Engineer: What surface of the target does the binder cover?

Analyst: A mostly helical patch, with adjoining loops, on an RNA polymerase sigma-70 region 2 domain-containing protein. It mixes hydrophobic, polar and charged side chains. Every structure and outcome here is a computed prediction, with nothing measured in an assay.

Engineer: The target sequence is: MSRFQKNTTRKEAFKEIIDNYSRKLYCFLRKLGIDHEDIDELIQDVFLKLWRTEIFKSAIDLALYHLTAMHAMVFLEKAMVQVNGLTSKELMIIILKDQEEFNLTQIAQIMTSSVDEIRRIFEWACLRSINRIYKISKYGTHA

The starting nanobody, numbered sequentially along its chain, is: QVQLVESGGGLVQPGRSLRLSCAASGYTFAALLLAWYRQAPGKQRELVASILFYGSTDYADSVKGRFTISRDNGKNTVYLQMNSLKPEDTAVYYCNVEGDEYWGQGTQVTVSS

The predicted pose of the binder on its target:
């Protein structure tokens, strides 16, 4: 196989990954409260790192979400972003579980943490978040 | 400051073994993916093996069955056990963290009679 043919095949596989995941990652970052201008840069950095890792196998979605979450965590912590009184880490875990539909084992892999730590944070943050959302949704916007 | 320190290389005869180590420091989070690359003179750097935080591994076809990647998550350290070494394994070996553009000095492995 010539080097030219290898690069073409690799580029085609990578383009398919970009096409399959760009919208998912964009929506994920929007759910975290990150503005459009910042999202494009974050996603470009994520795909560049993925290209360098040469990973195109069964762990691709975990790798993409890990890279995306870690880049996003740095941004959220610098901007001191909080949603409904949640820390950046709490928000990240809730969005990964409830919106991106990962199980707690997968979230532990994404966040390179223990399952027990992720479970503890999720259960506590979920109760806090649900209570605030329920109160706001039931009675509308408070004055 | 990110630092990568590869070690364990040397000159060995064909059929012998070496164990490489790489310590990564300066990263805020434990790496999901650690990898070994190698670069022979006049060639491009190529992926040799990779390992995920929970142990799933992948290998280049040329080293399957001979090389074993492992990691110590508590130390953010990756290892490469290289058995049945061949002259074509001669290269500078580098570790990499999650496709970061930062690279260490590498460690030379030379397999020769």

Does A30G+L52A weaken or strengthen the association?

Analyst: It is predicted to weaken it, so the starting design stays. In the binder's CDR1, A30 has a backbone hydrogen bond to target T112. G30 loses it and only grazes K49, L67 and M70 in a different pose. In CDR2, A52 loses leucine's faint contact with target A59. Glycine's flexibility may unsettle CDR1.

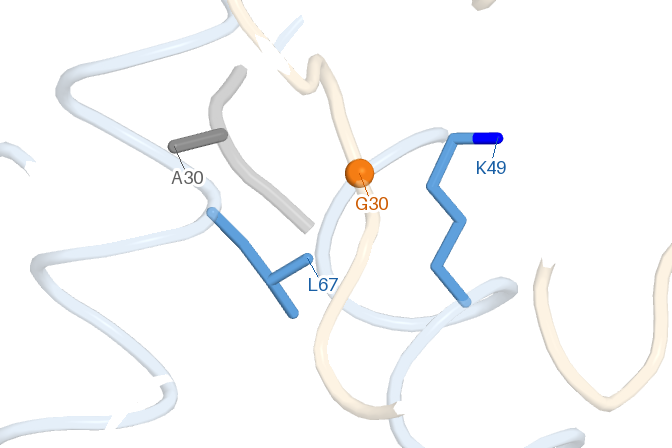
A30G near target K49 and L67, designs superimposed, with old side chains gray, new ones orange and target residues blue. In every panel, a dashed line is a polar contact in that particular model; a bond that most other predictions lack is treated as absent in the text.

Engineer: Could A30S+L33I+Y54Q weaken the interaction?

Analyst: Unlikely; it should strengthen it, and this becomes the current lead. Binder S30 keeps the backbone bond to target T112, and Q54 in CDR2 lies against Q109 as tyrosine does, so that polar site seems not to need a ring. I33 trades leucine's packing on target T53 and I55 for light contact with I55 and A63. Binder E98 gains contact with L67, but other contacts go, leaving the improvement unexplained.

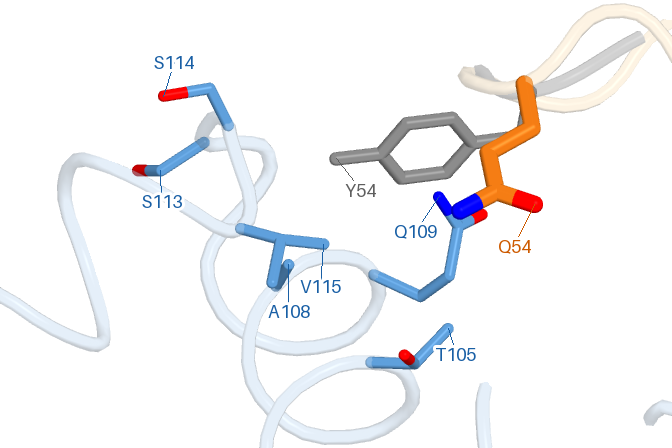
Y54Q beside target Q109 and S113.

Engineer: If we make L32H+E98H, do we lose affinity?

Analyst: Yes, predicted affinity falls sharply, and no reliable pose emerges. In the current lead, binder L32 rests on target A63 and H66, while E98 in CDR3 hydrogen-bonds to H66 and touches L67. Polar rings may be poor substitutes for a hydrophobic chain and an acid.

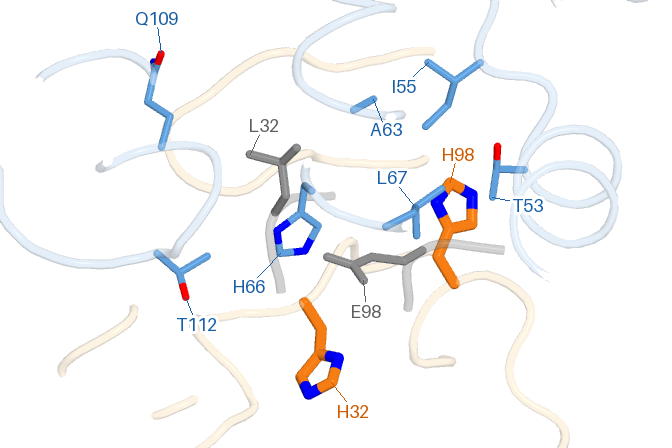
L32H and E98H around target A63, H66 and L67.

Engineer: After S50I+G99F, does the binder attach better?

Analyst: No, it is expected to attach far less well, with no trustworthy placement. Before the change, binder S50 in CDR2 sits against target I55, and G99 in CDR3 bonds through its backbone to R52. Both are small, so crowding is plausible.

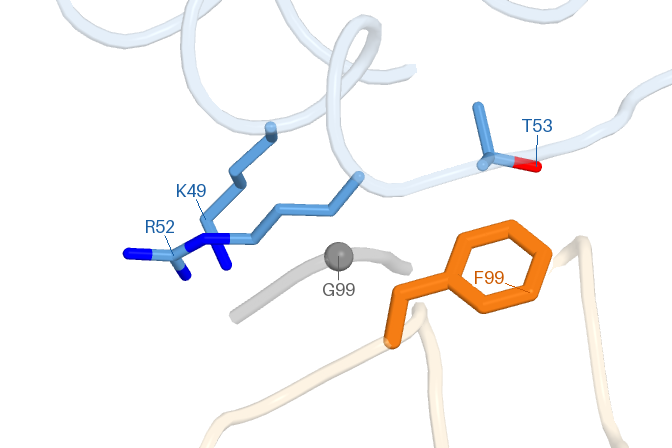
G99F near target K49, R52 and T53.

Engineer: Does the F53T+Q54L variant lose affinity?

Analyst: Yes, much is lost in the prediction. Binder F53 in CDR2 covers target T112 and S113, whereas threonine only brushes T112. L54 still meets Q109 but has no side-chain hydrogen-bonding group, and binder L32 leaves A63. Losing the ring's broad surface may contribute.

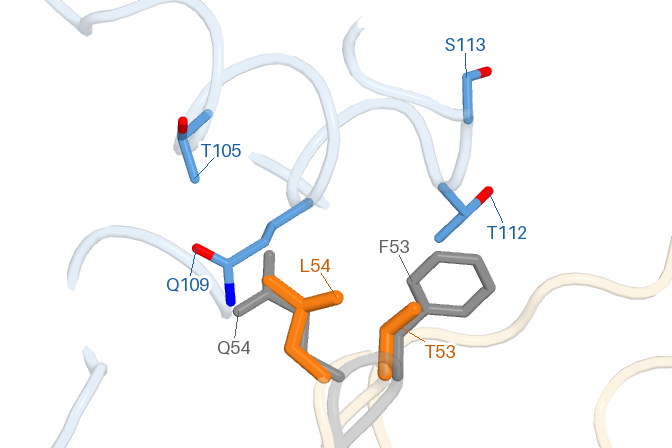
F53T and Q54L facing target Q109, T112 and S113.

Engineer: Verdict on E98D+G99N?

Analyst: Strongly detrimental, as modelled. Binder D98 keeps the hydrogen bond to target H66 but loses glutamate's packing on H66 and L67. N99 swaps the backbone bond to R52 for bonding and packing with T53, and framework Y37 shifts its bond from target T53 to E54. The new contacts apparently don't compensate, though either mutation could be responsible.

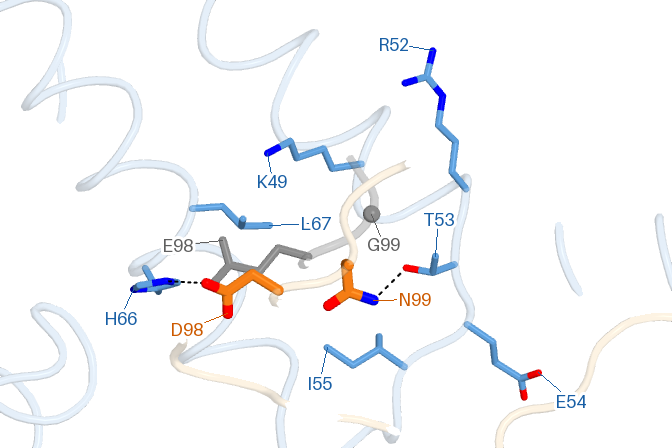
E98D and G99N with target R52, T53, H66 and L67.

Engineer: Does S50K+G99Y weaken or strengthen the association?

Analyst: It should weaken it greatly, and the binder finds no convincing position. Again, large side chains replace the serine against target I55 and the glycine bonded to R52. Lysine also puts a charge near a hydrophobic residue, which may add to any crowding.

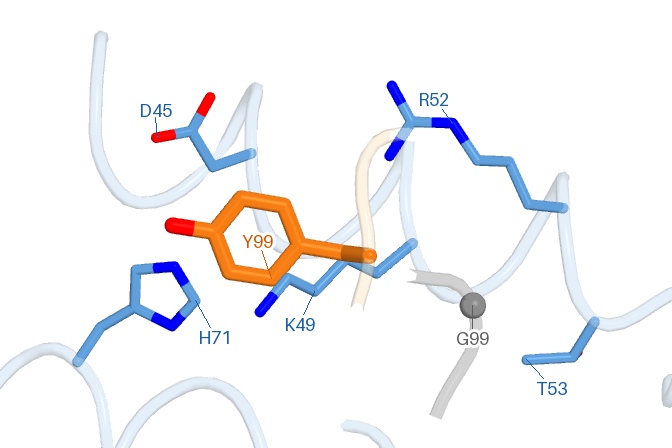
G99Y overlaid on the earlier pose, near target K49, R52 and T53.

Engineer: Could S50G+F53Y weaken the interaction?

Analyst: Yes, the prediction is that it does. Binder G50 gives up target I55 and only skims F56. Y53 keeps T112 but loses S113. Binder I33 and L52 gain packing, while Y37 loses its bond to T53 and E98 leaves L67. Even modest CDR2 changes seem to reach across the interface.

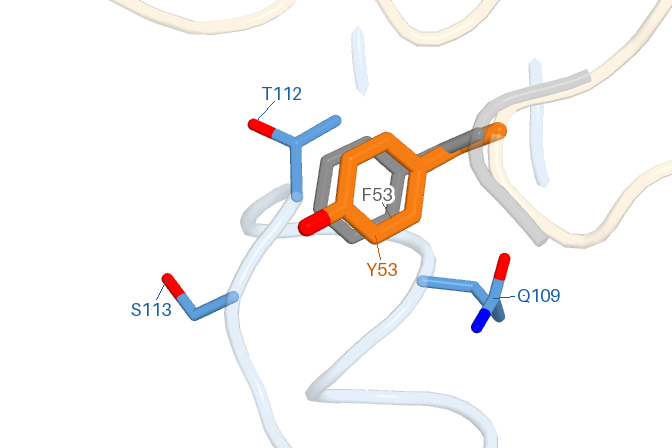
F53Y beside target Q109, T112 and S113.

Engineer: If we make S30T+L32V, do we lose affinity?

Analyst: Yes, computed affinity falls. Binder T30 loses the backbone bond to target T112, and the shorter V32 retains H66 but not A63. Binder F53 moves from T112 to Q109, which Q54 no longer packs against. Both new residues branch near the backbone, which may distort CDR1.

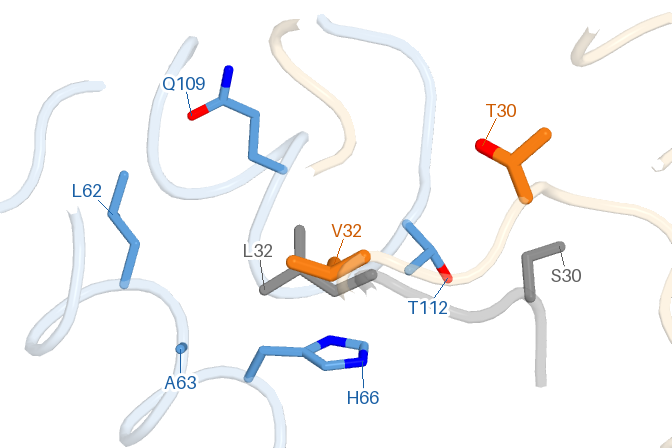
S30T and L32V near target A63, H66 and T112.

Engineer: After F53R+Q54Y+E98G, does the binder attach better?

Analyst: No, predicted attachment is far poorer, with no dependable pose. Arginine replaces the ring on target T112 and S113, and glycine removes the acid that meets H66. Tyrosine at binder position 54 already contacts Q109 in the starting design, so the other two are likelier causes.

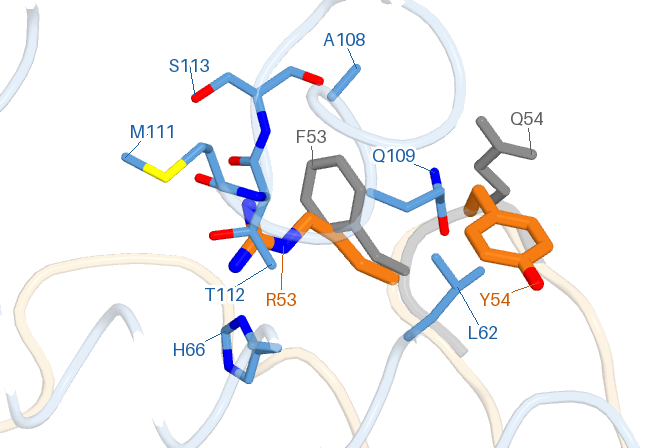
F53R and Q54Y overlaid on the earlier pose, near target Q109, T112 and S113.

Engineer: Does the D58N+E98D variant lose affinity?

Analyst: No, it is predicted to gain, and becomes the current lead. In CDR2, N58 exchanges a salt bridge with target K57 for packing on F56. Binder D98 keeps the H66 bond and L67 contact. Binder L32 adds contact with L62 and a backbone bond to H66, perhaps because the shorter acid lets CDR1 settle closer. Credit can't be divided, but D98 is tolerated here, which points suspicion at G99N in the earlier pairing.

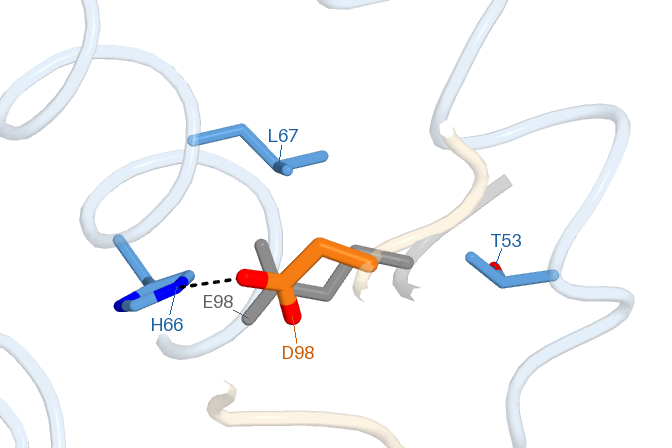
E98D with target T53, H66 and L67.

Engineer: Verdict on L52Y+D98N?

Analyst: Very detrimental, by prediction. Binder Y52 packs against target A59 and L62, where leucine only grazes I55 and A59. N98 still bonds to H66 but loses L67 and its charge. The framework also lets go: Y37 loses target R52, and L47 loses E54. The ring may displace the binder, or the charge may matter.

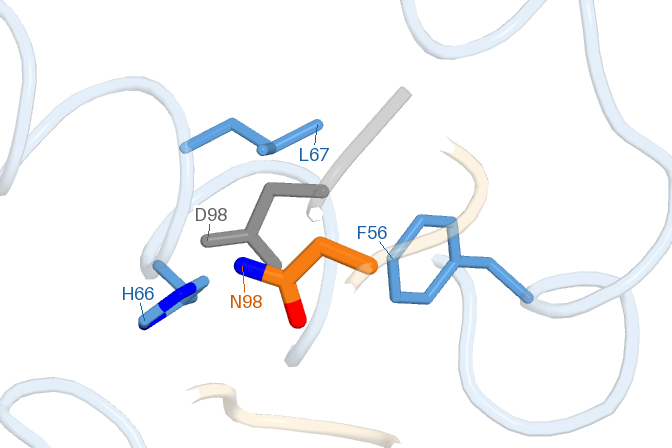
D98N near target F56, H66 and L67.

Engineer: Does F29Y+A31P weaken or strengthen the association?

Analyst: It strengthens it in the model, so both mutations join the current lead. Binder Y29 lies on target M70 and M73 as phenylalanine does, methionine being a good partner for aromatic rings. P31, like alanine, only skims H66 and T112, and binder D100 loses a salt bridge to K49. The contacts don't explain the gain; proline may stiffen CDR1 in a useful shape.

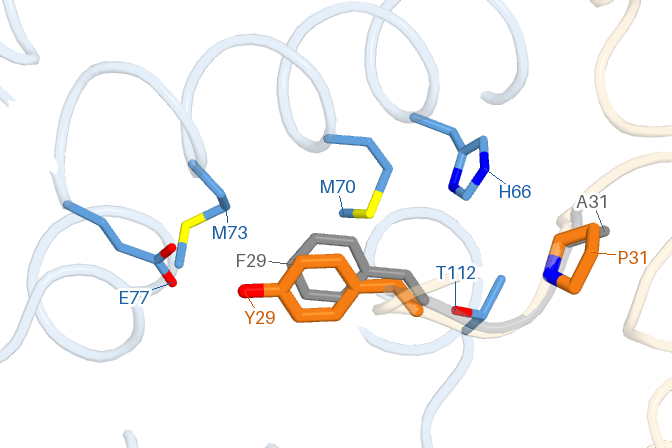
F29Y and A31P with target H66, M70, M73 and T112.

Engineer: Could P31S+Q54R weaken the interaction?

Analyst: Yes, it likely weakens it greatly, although the modelled contacts hardly change. Binder S31 still brushes target H66 and T112, and R54 still rests on Q109. Lost loop rigidity or a poorly accommodated charge are possible reasons.

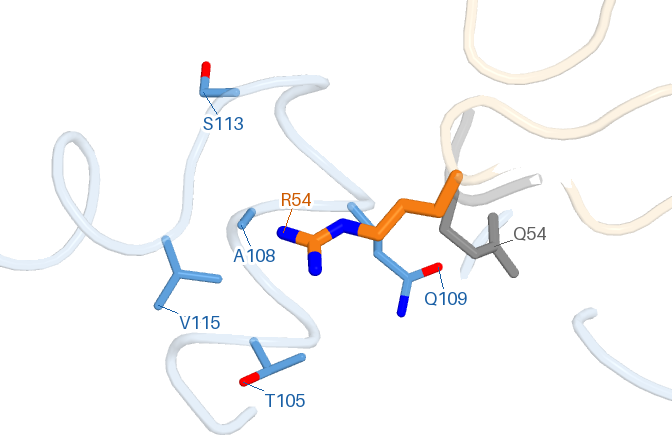
Q54R near target T105, A108 and Q109.

Engineer: If we make Y29S+L32A, do we lose affinity?

Analyst: Yes, predicted affinity drops steeply and the pose shifts. Binder S29 loses the ring's packing on target M70 and M73, keeping only faint contacts. A32 holds H66, backbone bond included, but no longer reaches L62, A63 or T112. Small side chains probably leave too much hydrophobic surface uncovered.

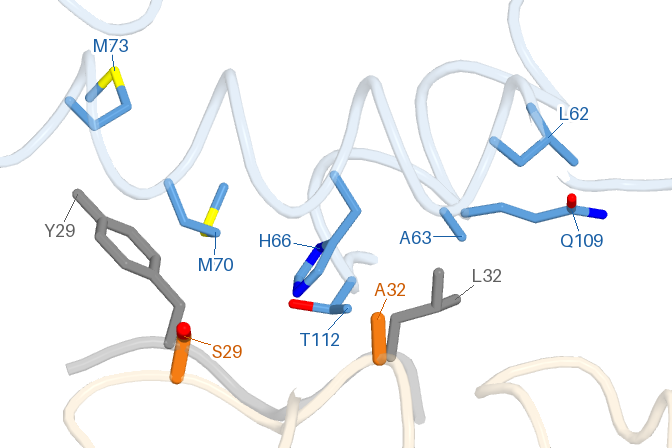
Y29S and L32A facing target L62, A63, H66, M70 and M73.

Engineer: After S30V+L34M+G99R, does the binder attach better?

Analyst: No, it is expected to attach much less well, in a shifted pose. Binder V30 moves its backbone bond from target T112 to H66, and position 34 makes no lasting contact either way. R99 packs along target R52, T53 and E54 and bonds to T53's backbone, replacing glycine's bond to R52. Binder Y29 loses M73, and L32 loses L62 and its H66 bond. The new contacts seem to come at CDR1's expense.

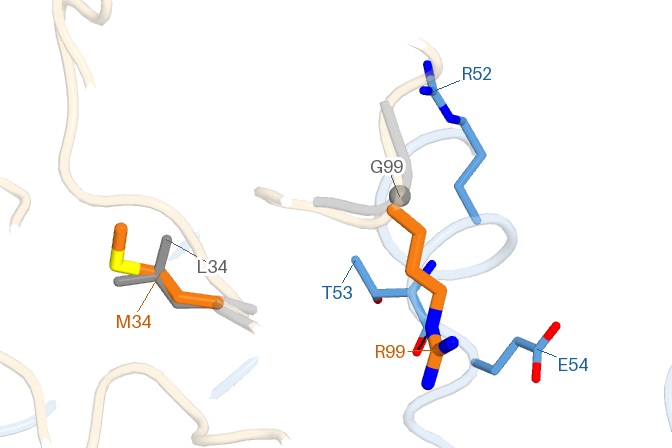
G99R and L34M, designs superimposed, near target R52, T53 and E54.

Engineer: Which design is best overall?

Analyst: The one carrying F29Y+A30S+A31P+L33I+Y54Q+D58N+E98D. Its predicted binding is far better than the starting design's, and its interface is modelled with confidence.

Its sequence is: QVQLVESGGGLVQPGRSLRLSCAASGYTYSPLILAWYRQAPGKQRELVASILFQGSTNYADSVKGRFTISRDNGKNTVYLQMNSLKPEDTAVYYCNVDGDEYWGQGTQVTVSS

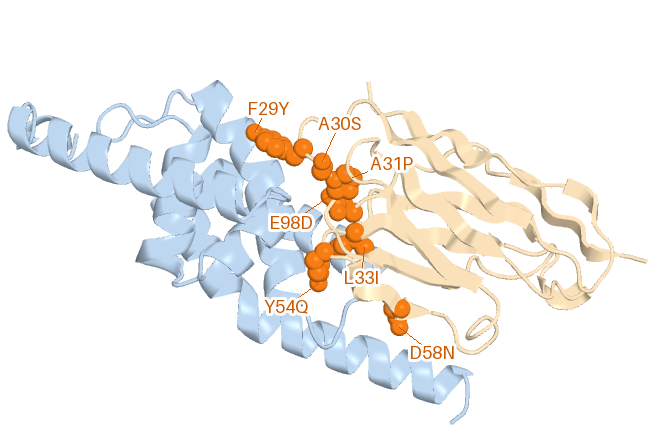
The final complex, target pale blue and binder pale orange, with side chains that differ from the start as orange spheres.

Engineer: What does this target want from a binder?

Analyst: Mutations come in groups, so single-position preferences are inferences. In CDR1, the predictions favor an aromatic at 29 over target M70 and M73, serine at 30 with its backbone bonded to T112, proline at 31, leucine at 32 across L62, A63, H66 and T112, and isoleucine at 33 against T53 and I55.

In CDR2, they favor phenylalanine at 53 on target T112 and S113, glutamine at 54 against Q109, and asparagine at 58. CDR3 does best with an acid at 98 bonded to target H66 and glycine at 99. Target R52 is held by binder G99, a salt bridge from E101 and framework Y37, while binder L47 rests on E54.

The predictions argue against enlarging binder position 99, replacing S50 or L52, shrinking 29 or 32, putting glycine or a beta-branched residue at 30, and removing the ring at 53 or the charge at 98.